Reshaping a minibinder against an archaeal acylphosphatase

The surface our binder covers belongs to an acylphosphatase from Candidatus Woesearchaeota archaeon. It consists of a helix bearing phenylalanines and charged side chains, a neighboring loop, and a tyrosine at the end of the chain.

The target sequence: MQKRYRIIISGDVHGVFFRAFVQENAQQLGLKGWVKNVSNKSKKVEAIVEGDEDKIRLLVELCKKGPTSATVENIKAREEKYKGEFTDFSIHY

The starting binder, 88 residues long: SEHMPRVTARVFSELSKAFERLTAARVPPEAIISELIALVYRIARENGVSEEEVRRIVSFYRRVILAALRADAIERAQEEGEEGGGGQ

Modelled complex:
């Protein structure tokens, strides 16, 4: 089933390598959307992800493991109304 | 315990220390990269890691590294544009 989630990832995760890790995994899973740093003082990354719910769950699990240069402390995921508005998965700035 | 995150955090710490020492000794970055790639071969041979597994890991992280470098370049260009007068 096609779903849309807003995902907030907290921890030592704000480097470009982590965001590239998220993008590559999302692309390989066929997911669409974007990922970006939350730019205030935060150690947070925000993503909007649309696609198969099972694949979104796999992306979340992959983010929890992360690359070793990142420490994921918490992930919050909130379902939103599916819009089907994306054609790819990209890094936003 | 042997949780994967604990093992990988130790690997990261040890490699970071080695990298800092080599950088302080002014070892060229290209030499460091070359020897790290040679270690992939050594690790695969000594631990029986299959060619397919090496290909998958290398292909995945090749794409991640290139995407990260591209994102860095974009962010630096945006910072320069904003410094130059709020969007030039």
């Amino acid at each position: 089933m096609q779903k849309r989630y807003r995902i907030i990832i907290s921890g030592d995760v704000h480097g470009v390598f982590f965001r590239a890790f998220v993008q590559e995994n999302a692309q390989q899973l066929g997911l669409k959307g974007w990922v970006k740093n939350v730019s205030n003082k935060s150690k947070k990354v925000e993503a909007i992800v649309e696609g198969d719910e099972d694949k979104i769950r796999l992306l979340v699990e992959l983010c929890k493991k992360g690359p070793t240069s990142a420490t994921v402390e918490n992930i919050k995921a909130r379902e939103e109304k599916y819009k089907g508005e994306f054609t790819d998965f990209s890094i936003h700035y | 315990s042997e949780h994967m995150p604990r093992v990988t955090a130790r690997v990261f710490s040890e490699l970071s220390k080695a990298f800092e020492r080599l950088t302080a000794a002014r070892v060229p970055p290209e030499a460091i990269i070359s020897e790290l790639i040679a270690l992939v071969y050594r690790i695969a041979r000594e631990n029986g890691v299959s060619e397919e597994e090496v290909r998958r890991i290398v292909s995945f992280y090749r794409r991640v590294i290139l995407a990260a470098l591209r994102a860095d370049a974009i962010e630096r260009a945006q910072e320069e544009g904003e410094e130059g007068g709020g969007g030039q």

The binder meets this surface with its first and third helices. Every structure and every gain or loss in binding here comes from computation, with nothing measured at the bench. Each design makes two swaps in the best binder so far, which we call the reference. Residues are the binder's unless marked as the target's.

1. What happens if we make V54L and Q78R, both in helix 3? The modelled interaction gets stronger, and this design becomes the reference. Q78 only grazes target Y93, whereas arginine rests against it, as its long, flat-tipped side chain often does with aromatic rings. Position 54 has no lasting target contact, but leucine may help the helix, so either swap could be responsible.

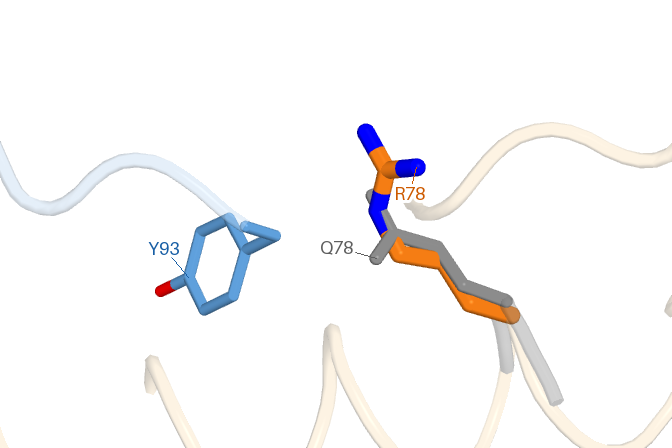
Q78R beside target Y93, with the old side chain gray, the new one orange and the target blue. Dashes in these pictures mark polar contacts in a single prediction; a bond that most other predictions lack is treated as absent in the text.

2. How about T8N in helix 1 with D72H in helix 3? The pair is predicted to be severely damaging. In the reference, T8 lies against target T68 and D72 against target V16. The new design cannot be placed reliably, so we have no new contacts to tell us why.

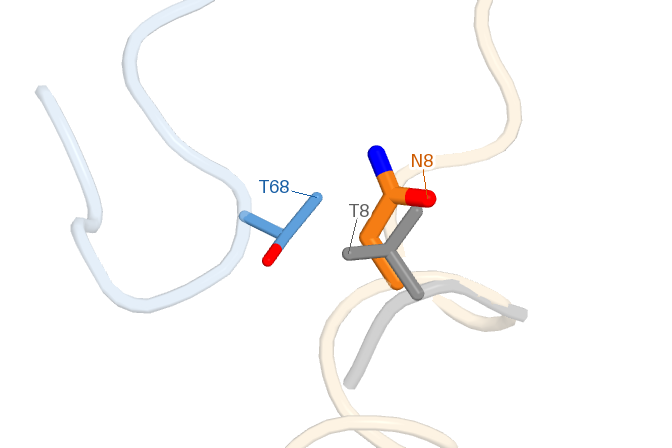
T8N near target T68, overlaid on the reference pose.

3. What do two aromatic rings, D72F and E75Y, do in helix 3? They are computed to be highly unfavorable. D72 touches target V16, while E75 meets target Y93 and forms a salt bridge with target R19. No trustworthy pose emerges, but tyrosine cannot supply that charge pairing, and a ring at 72 may fit poorly.

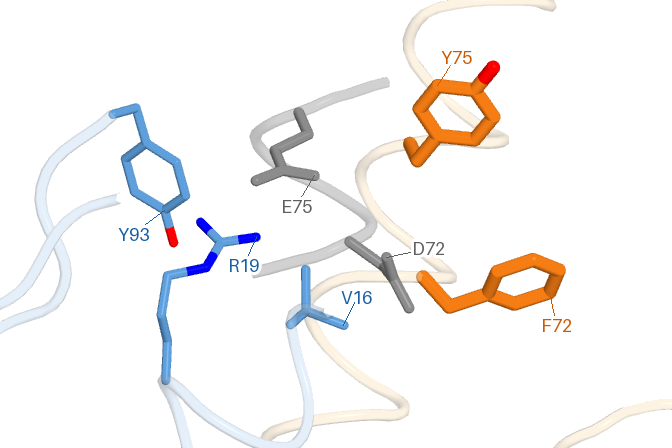
D72F and E75Y overlaid on the reference pose, with target V16, R19 and Y93.

4. Suppose we turn to helix 2, with I33E and Y41H? This design far outperforms the reference in silico and replaces it. Neither position holds a steady contact with the target, before or after, yet the pose shifts. F12 gains contact with target F17, F18 and F21, while A68 leaves target V16. That aromatic cluster plausibly explains the gain, though the contacts do not show how the swaps bring it about.

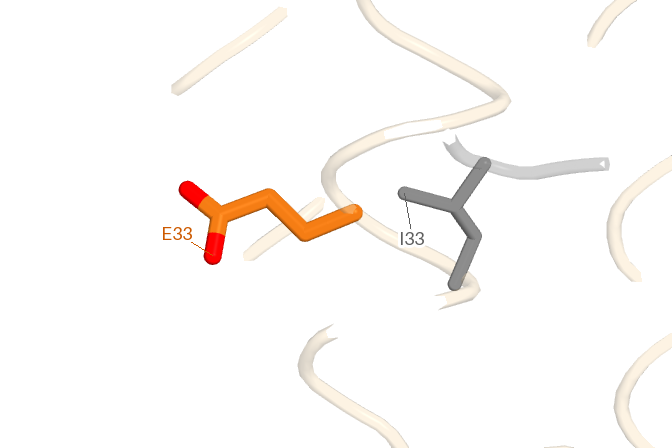
I33E, with the old binder overlaid on the new pose and no target residue near enough to draw.

5. What would you expect from F60N with R78Q? The modelled interaction gets much weaker. F60, in helix 3, spreads across target F21, E24, N25 and Q28, and the small, polar asparagine keeps none of this. V64, I65 and A71 lose contacts too. Since glutamine at 78 still reaches target Y93, the missing ring is the likelier cause.

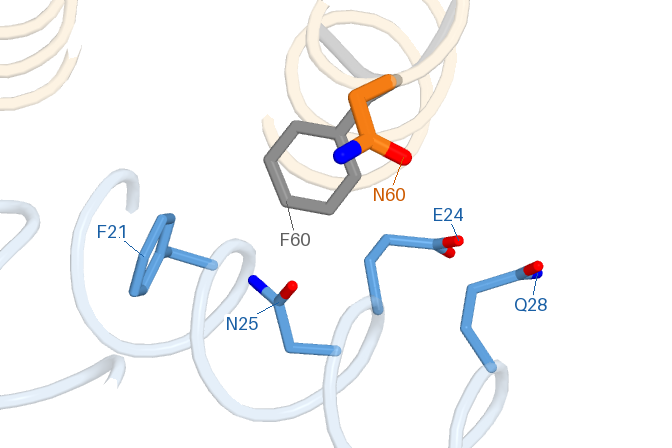
F60N with target F21, E24, N25 and Q28.

6. And S16V in helix 1 together with I65F in helix 3? These are predicted to be strongly deleterious. Both original residues lean on target F17, and both replacements are larger. They may crowd that ring, but without a dependable pose this remains a guess.

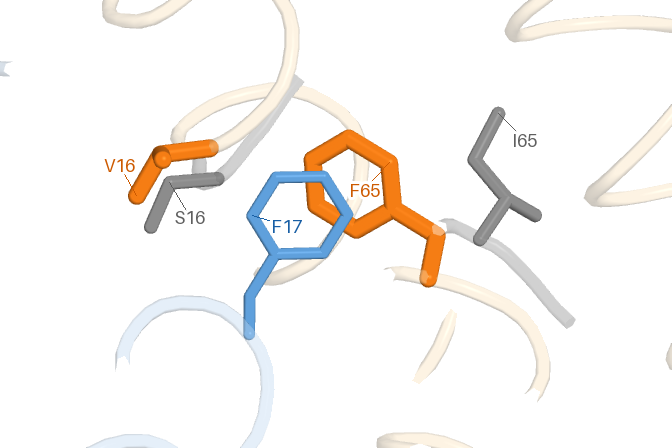
S16V and I65F around target F17, overlaid on the reference pose.

7. What comes of adding charges through A9E and F60K? The design badly underperforms in silico. A9, in helix 1, has a backbone hydrogen bond to target G66, whereas E9 merely brushes target F21 and P67. K60 makes a salt bridge with target E24 but gives up the ring's broad packing. The pose also shifts, taking F12 off target F18. The new contacts apparently cannot repay these losses.

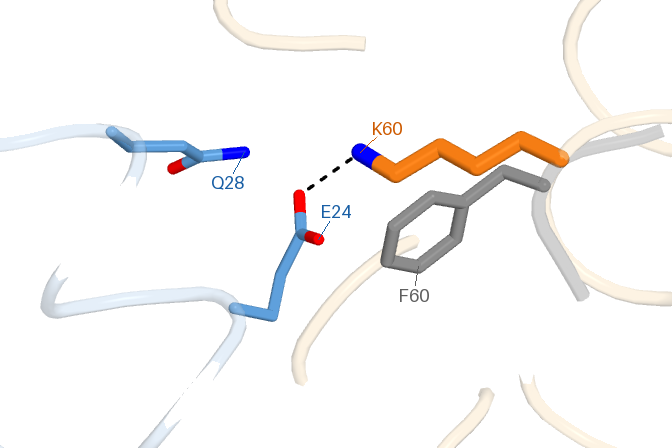
F60K with target E24 and Q28, the old binder overlaid on the new pose.

8. What if two arginines in helix 3 turn hydrophobic, as R63L and R78I? The change is predicted to be neutral, and the reference stays. L63 loses the salt bridge to target E24 but still lies against that residue, and I78 keeps contact with target Y93. Packing may matter more than charge at these positions.

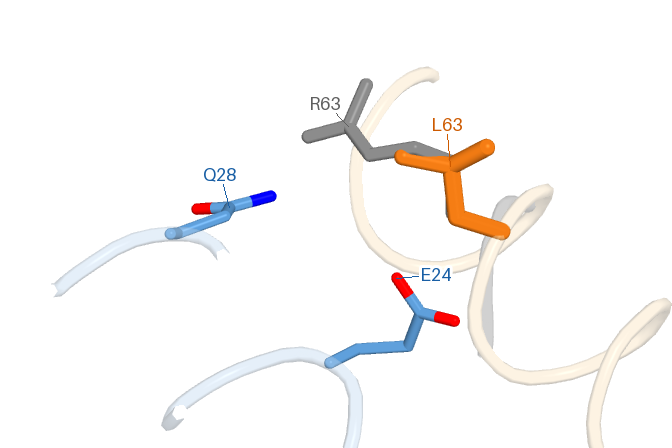
R63L with target E24 and Q28.

9. How does T8N fare when paired with V40I? This combination is predicted to be beneficial and gives us a new reference. T8 by now only skims target G66, while N8 settles against target P67. F12 adds target T68, although I65 leaves target F17 and A71 leaves target V16. Position 40, in helix 2, has no stable target contact but could act through the fold, so we cannot divide the credit. In hindsight, D72H looks the likelier problem in design 2, though the reference has changed since.

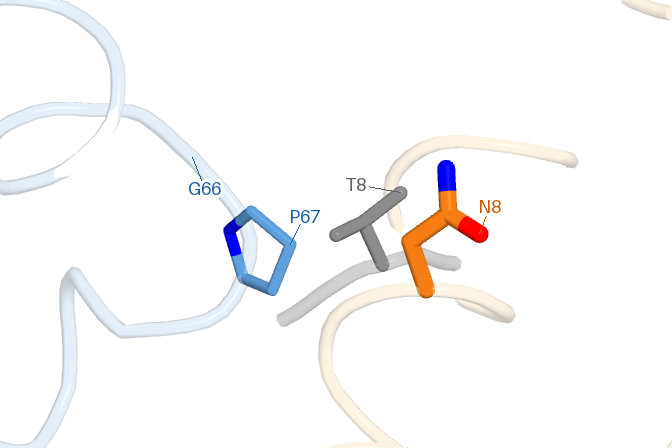
T8N with target G66 and P67.

10. What follows from trimming two side chains with F12L and I74V? The result is computed to be very unfavorable. L12 retains target F17, F21, P67 and T68 but no longer reaches target F18. V74 meets target Y93 as isoleucine does, though A71 loses its contact there. Leucine probably fills the aromatic cluster less well, but both swaps may contribute.

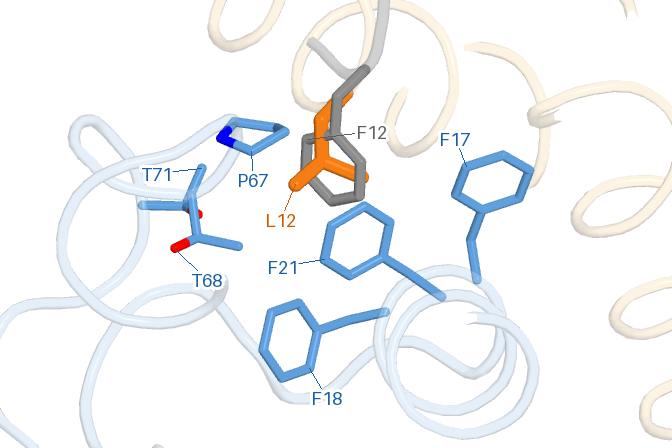
F12L among target F17, F18, F21, P67, T68 and T71.

11. Where do N8M and A38D take us? They are predicted to be tolerated, with no clear gain, and are not kept. Methionine sits against target P67 just as asparagine does, and A9 joins it there. Position 38, in helix 2, makes no lasting target contact either way. Position 8 seems to accept quite different chemistry.

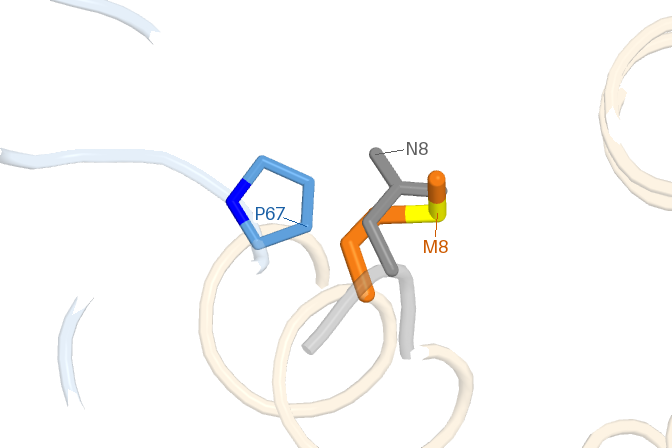
N8M beside target P67.

12. What about L15A in helix 1 and I32T in helix 2? The modelled interaction gets far weaker. L15 normally presses on target F17, while I32 has no regular contact with the target. The new pose is uncertain. Shrinking these hydrophobic side chains could cost packing at the interface, within the binder, or both.

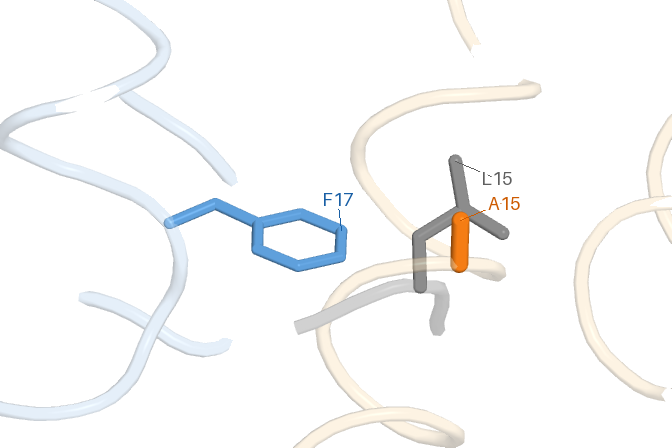
L15A beside target F17.

13. What if two alanines in helix 3 grow, through A68W and A71L? This is predicted to be highly damaging. A68 sits against target F17 and A71 against target Y93. Where a methyl group already reaches the target, there may be little room for more, although we have no reliable pose to confirm a clash.

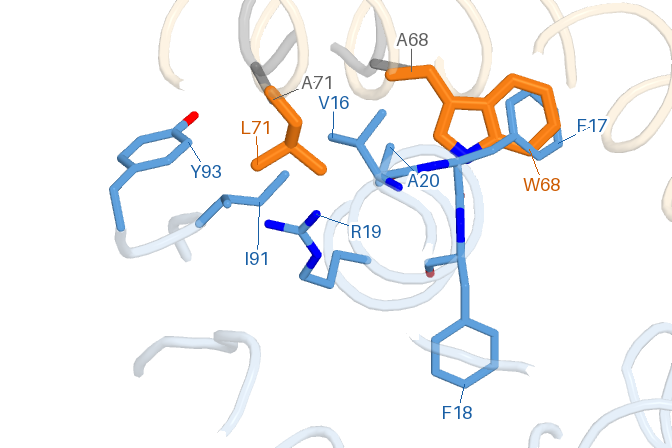
A68W and A71L overlaid on the reference pose, with target V16, F17, F18, R19, A20, I91 and Y93.

14. How would you judge N8L with A71D? The design underperforms the reference in silico. L8 preserves the contact with target P67. Where alanine meets target Y93, D71 also touches target V16 and I91, forms a salt bridge with target R19 and hydrogen-bonds to the tyrosine. These richer contacts do not explain the loss. Perhaps stripping water from the aspartate costs more than they return.

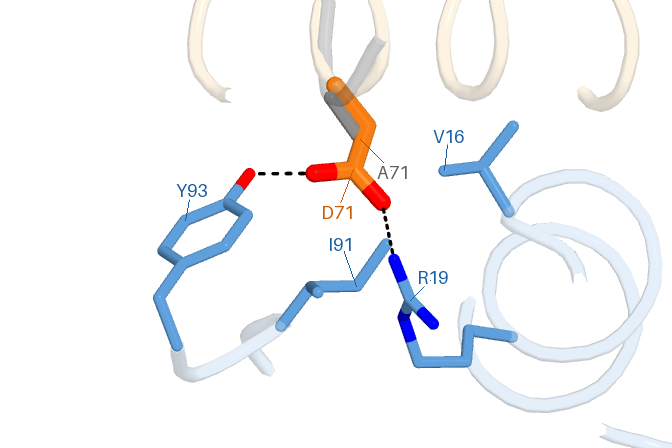
A71D with target V16, R19, I91 and Y93.

15. What does R78Q do alongside P5E? The modelled interaction is about unchanged, so we keep the reference. Position 5, in helix 1, has no steady target contact in either form, and Q78 lies on target Y93 as arginine does. This supports F60N as the main trouble in design 5 and cautions against crediting arginine for design 1.

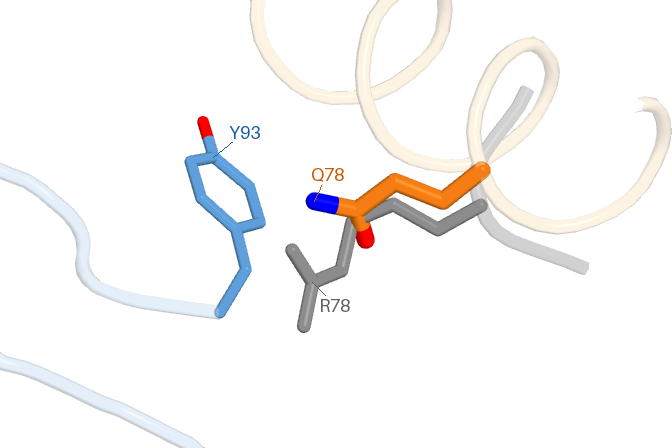
R78Q beside target Y93.

16. And if F12L comes with R63T? The pair is computed to be strongly unfavorable. Of the contacts F12 makes, leucine keeps only target F21, while picking up target A20. T63 loses both the packing and the salt bridge with target E24, and N8, F60 and Y61 shed contacts as well. Both designs carrying F12L point to a need for the ring, though neither isolates it.

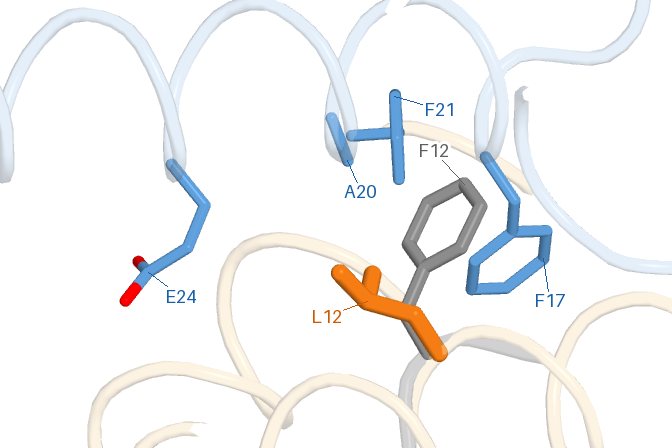
F12L with target F17, A20, F21 and E24, the old binder overlaid on the new pose.

17. What do the tryptophans of V64W and A67W bring to helix 3? They are predicted to be severely deleterious. V64 nestles among target F17, A20, F21 and E24, and A67 lightly touches target A20 and Q23. No convincing pose is found. Such large rings may hold the two helices apart.

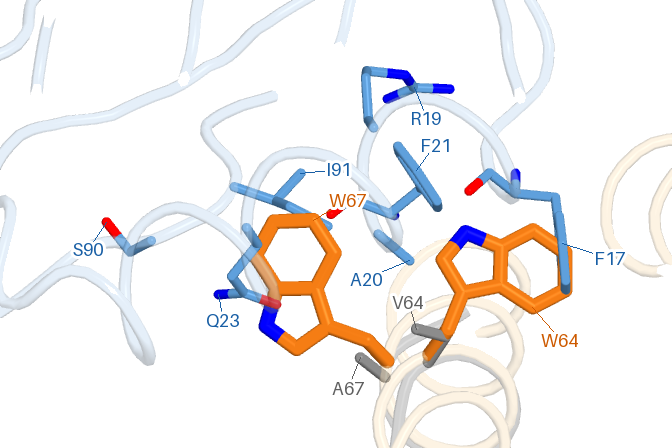
V64W and A67W overlaid on the reference pose, with target F17, R19, A20, F21, Q23, S90 and I91.

The best binder overall is design 9, which carries T8N, I33E, V40I, Y41H, V54L and Q78R and far outperforms the start in silico.

Its sequence: SEHMPRVNARVFSELSKAFERLTAARVPPEAIESELIALIHRIARENGVSEEELRRIVSFYRRVILAALRADAIERAREEGEEGGGGQ

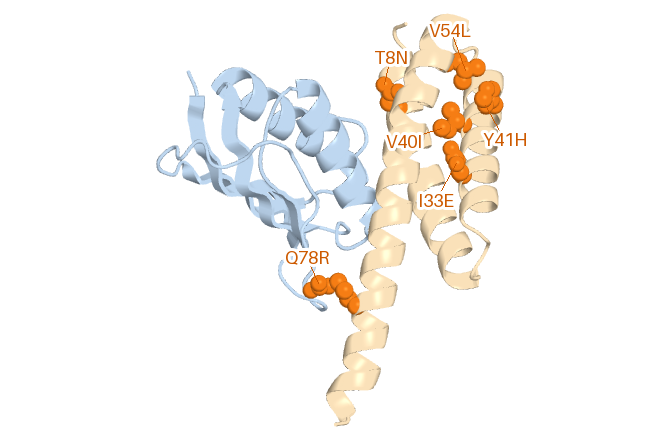
The final complex, with the target pale blue, the binder pale orange and side chains that differ from the start as orange spheres.

So what does this target want? The predictions favor hydrophobic packing around its phenylalanines, led by aromatic rings at binder positions 12 and 60. F12 reaches target F17, F18 and F21 and the nearby loop, while F60 lies along the target helix from F21 to Q28. L15, S16, F19, Y61, V64 and A68 surround target F17, and compact side chains appear preferable at 16, 64 and 68.

At the edges, the predictions favor keeping a small, uncharged A71 and the hydrophobic I74 by target Y93, and an acidic E75 opposite target R19. Positions 8, 63 and 78 seem more permissive, provided the side chain still reaches the target. Swaps away from the interface also deserve attention, since the largest predicted gain comes from helix 2. Avoid giving up the rings at 12 and 60, loading the contact face of helix 3 with bulky residues, or assuming that an extra salt bridge means stronger predicted binding.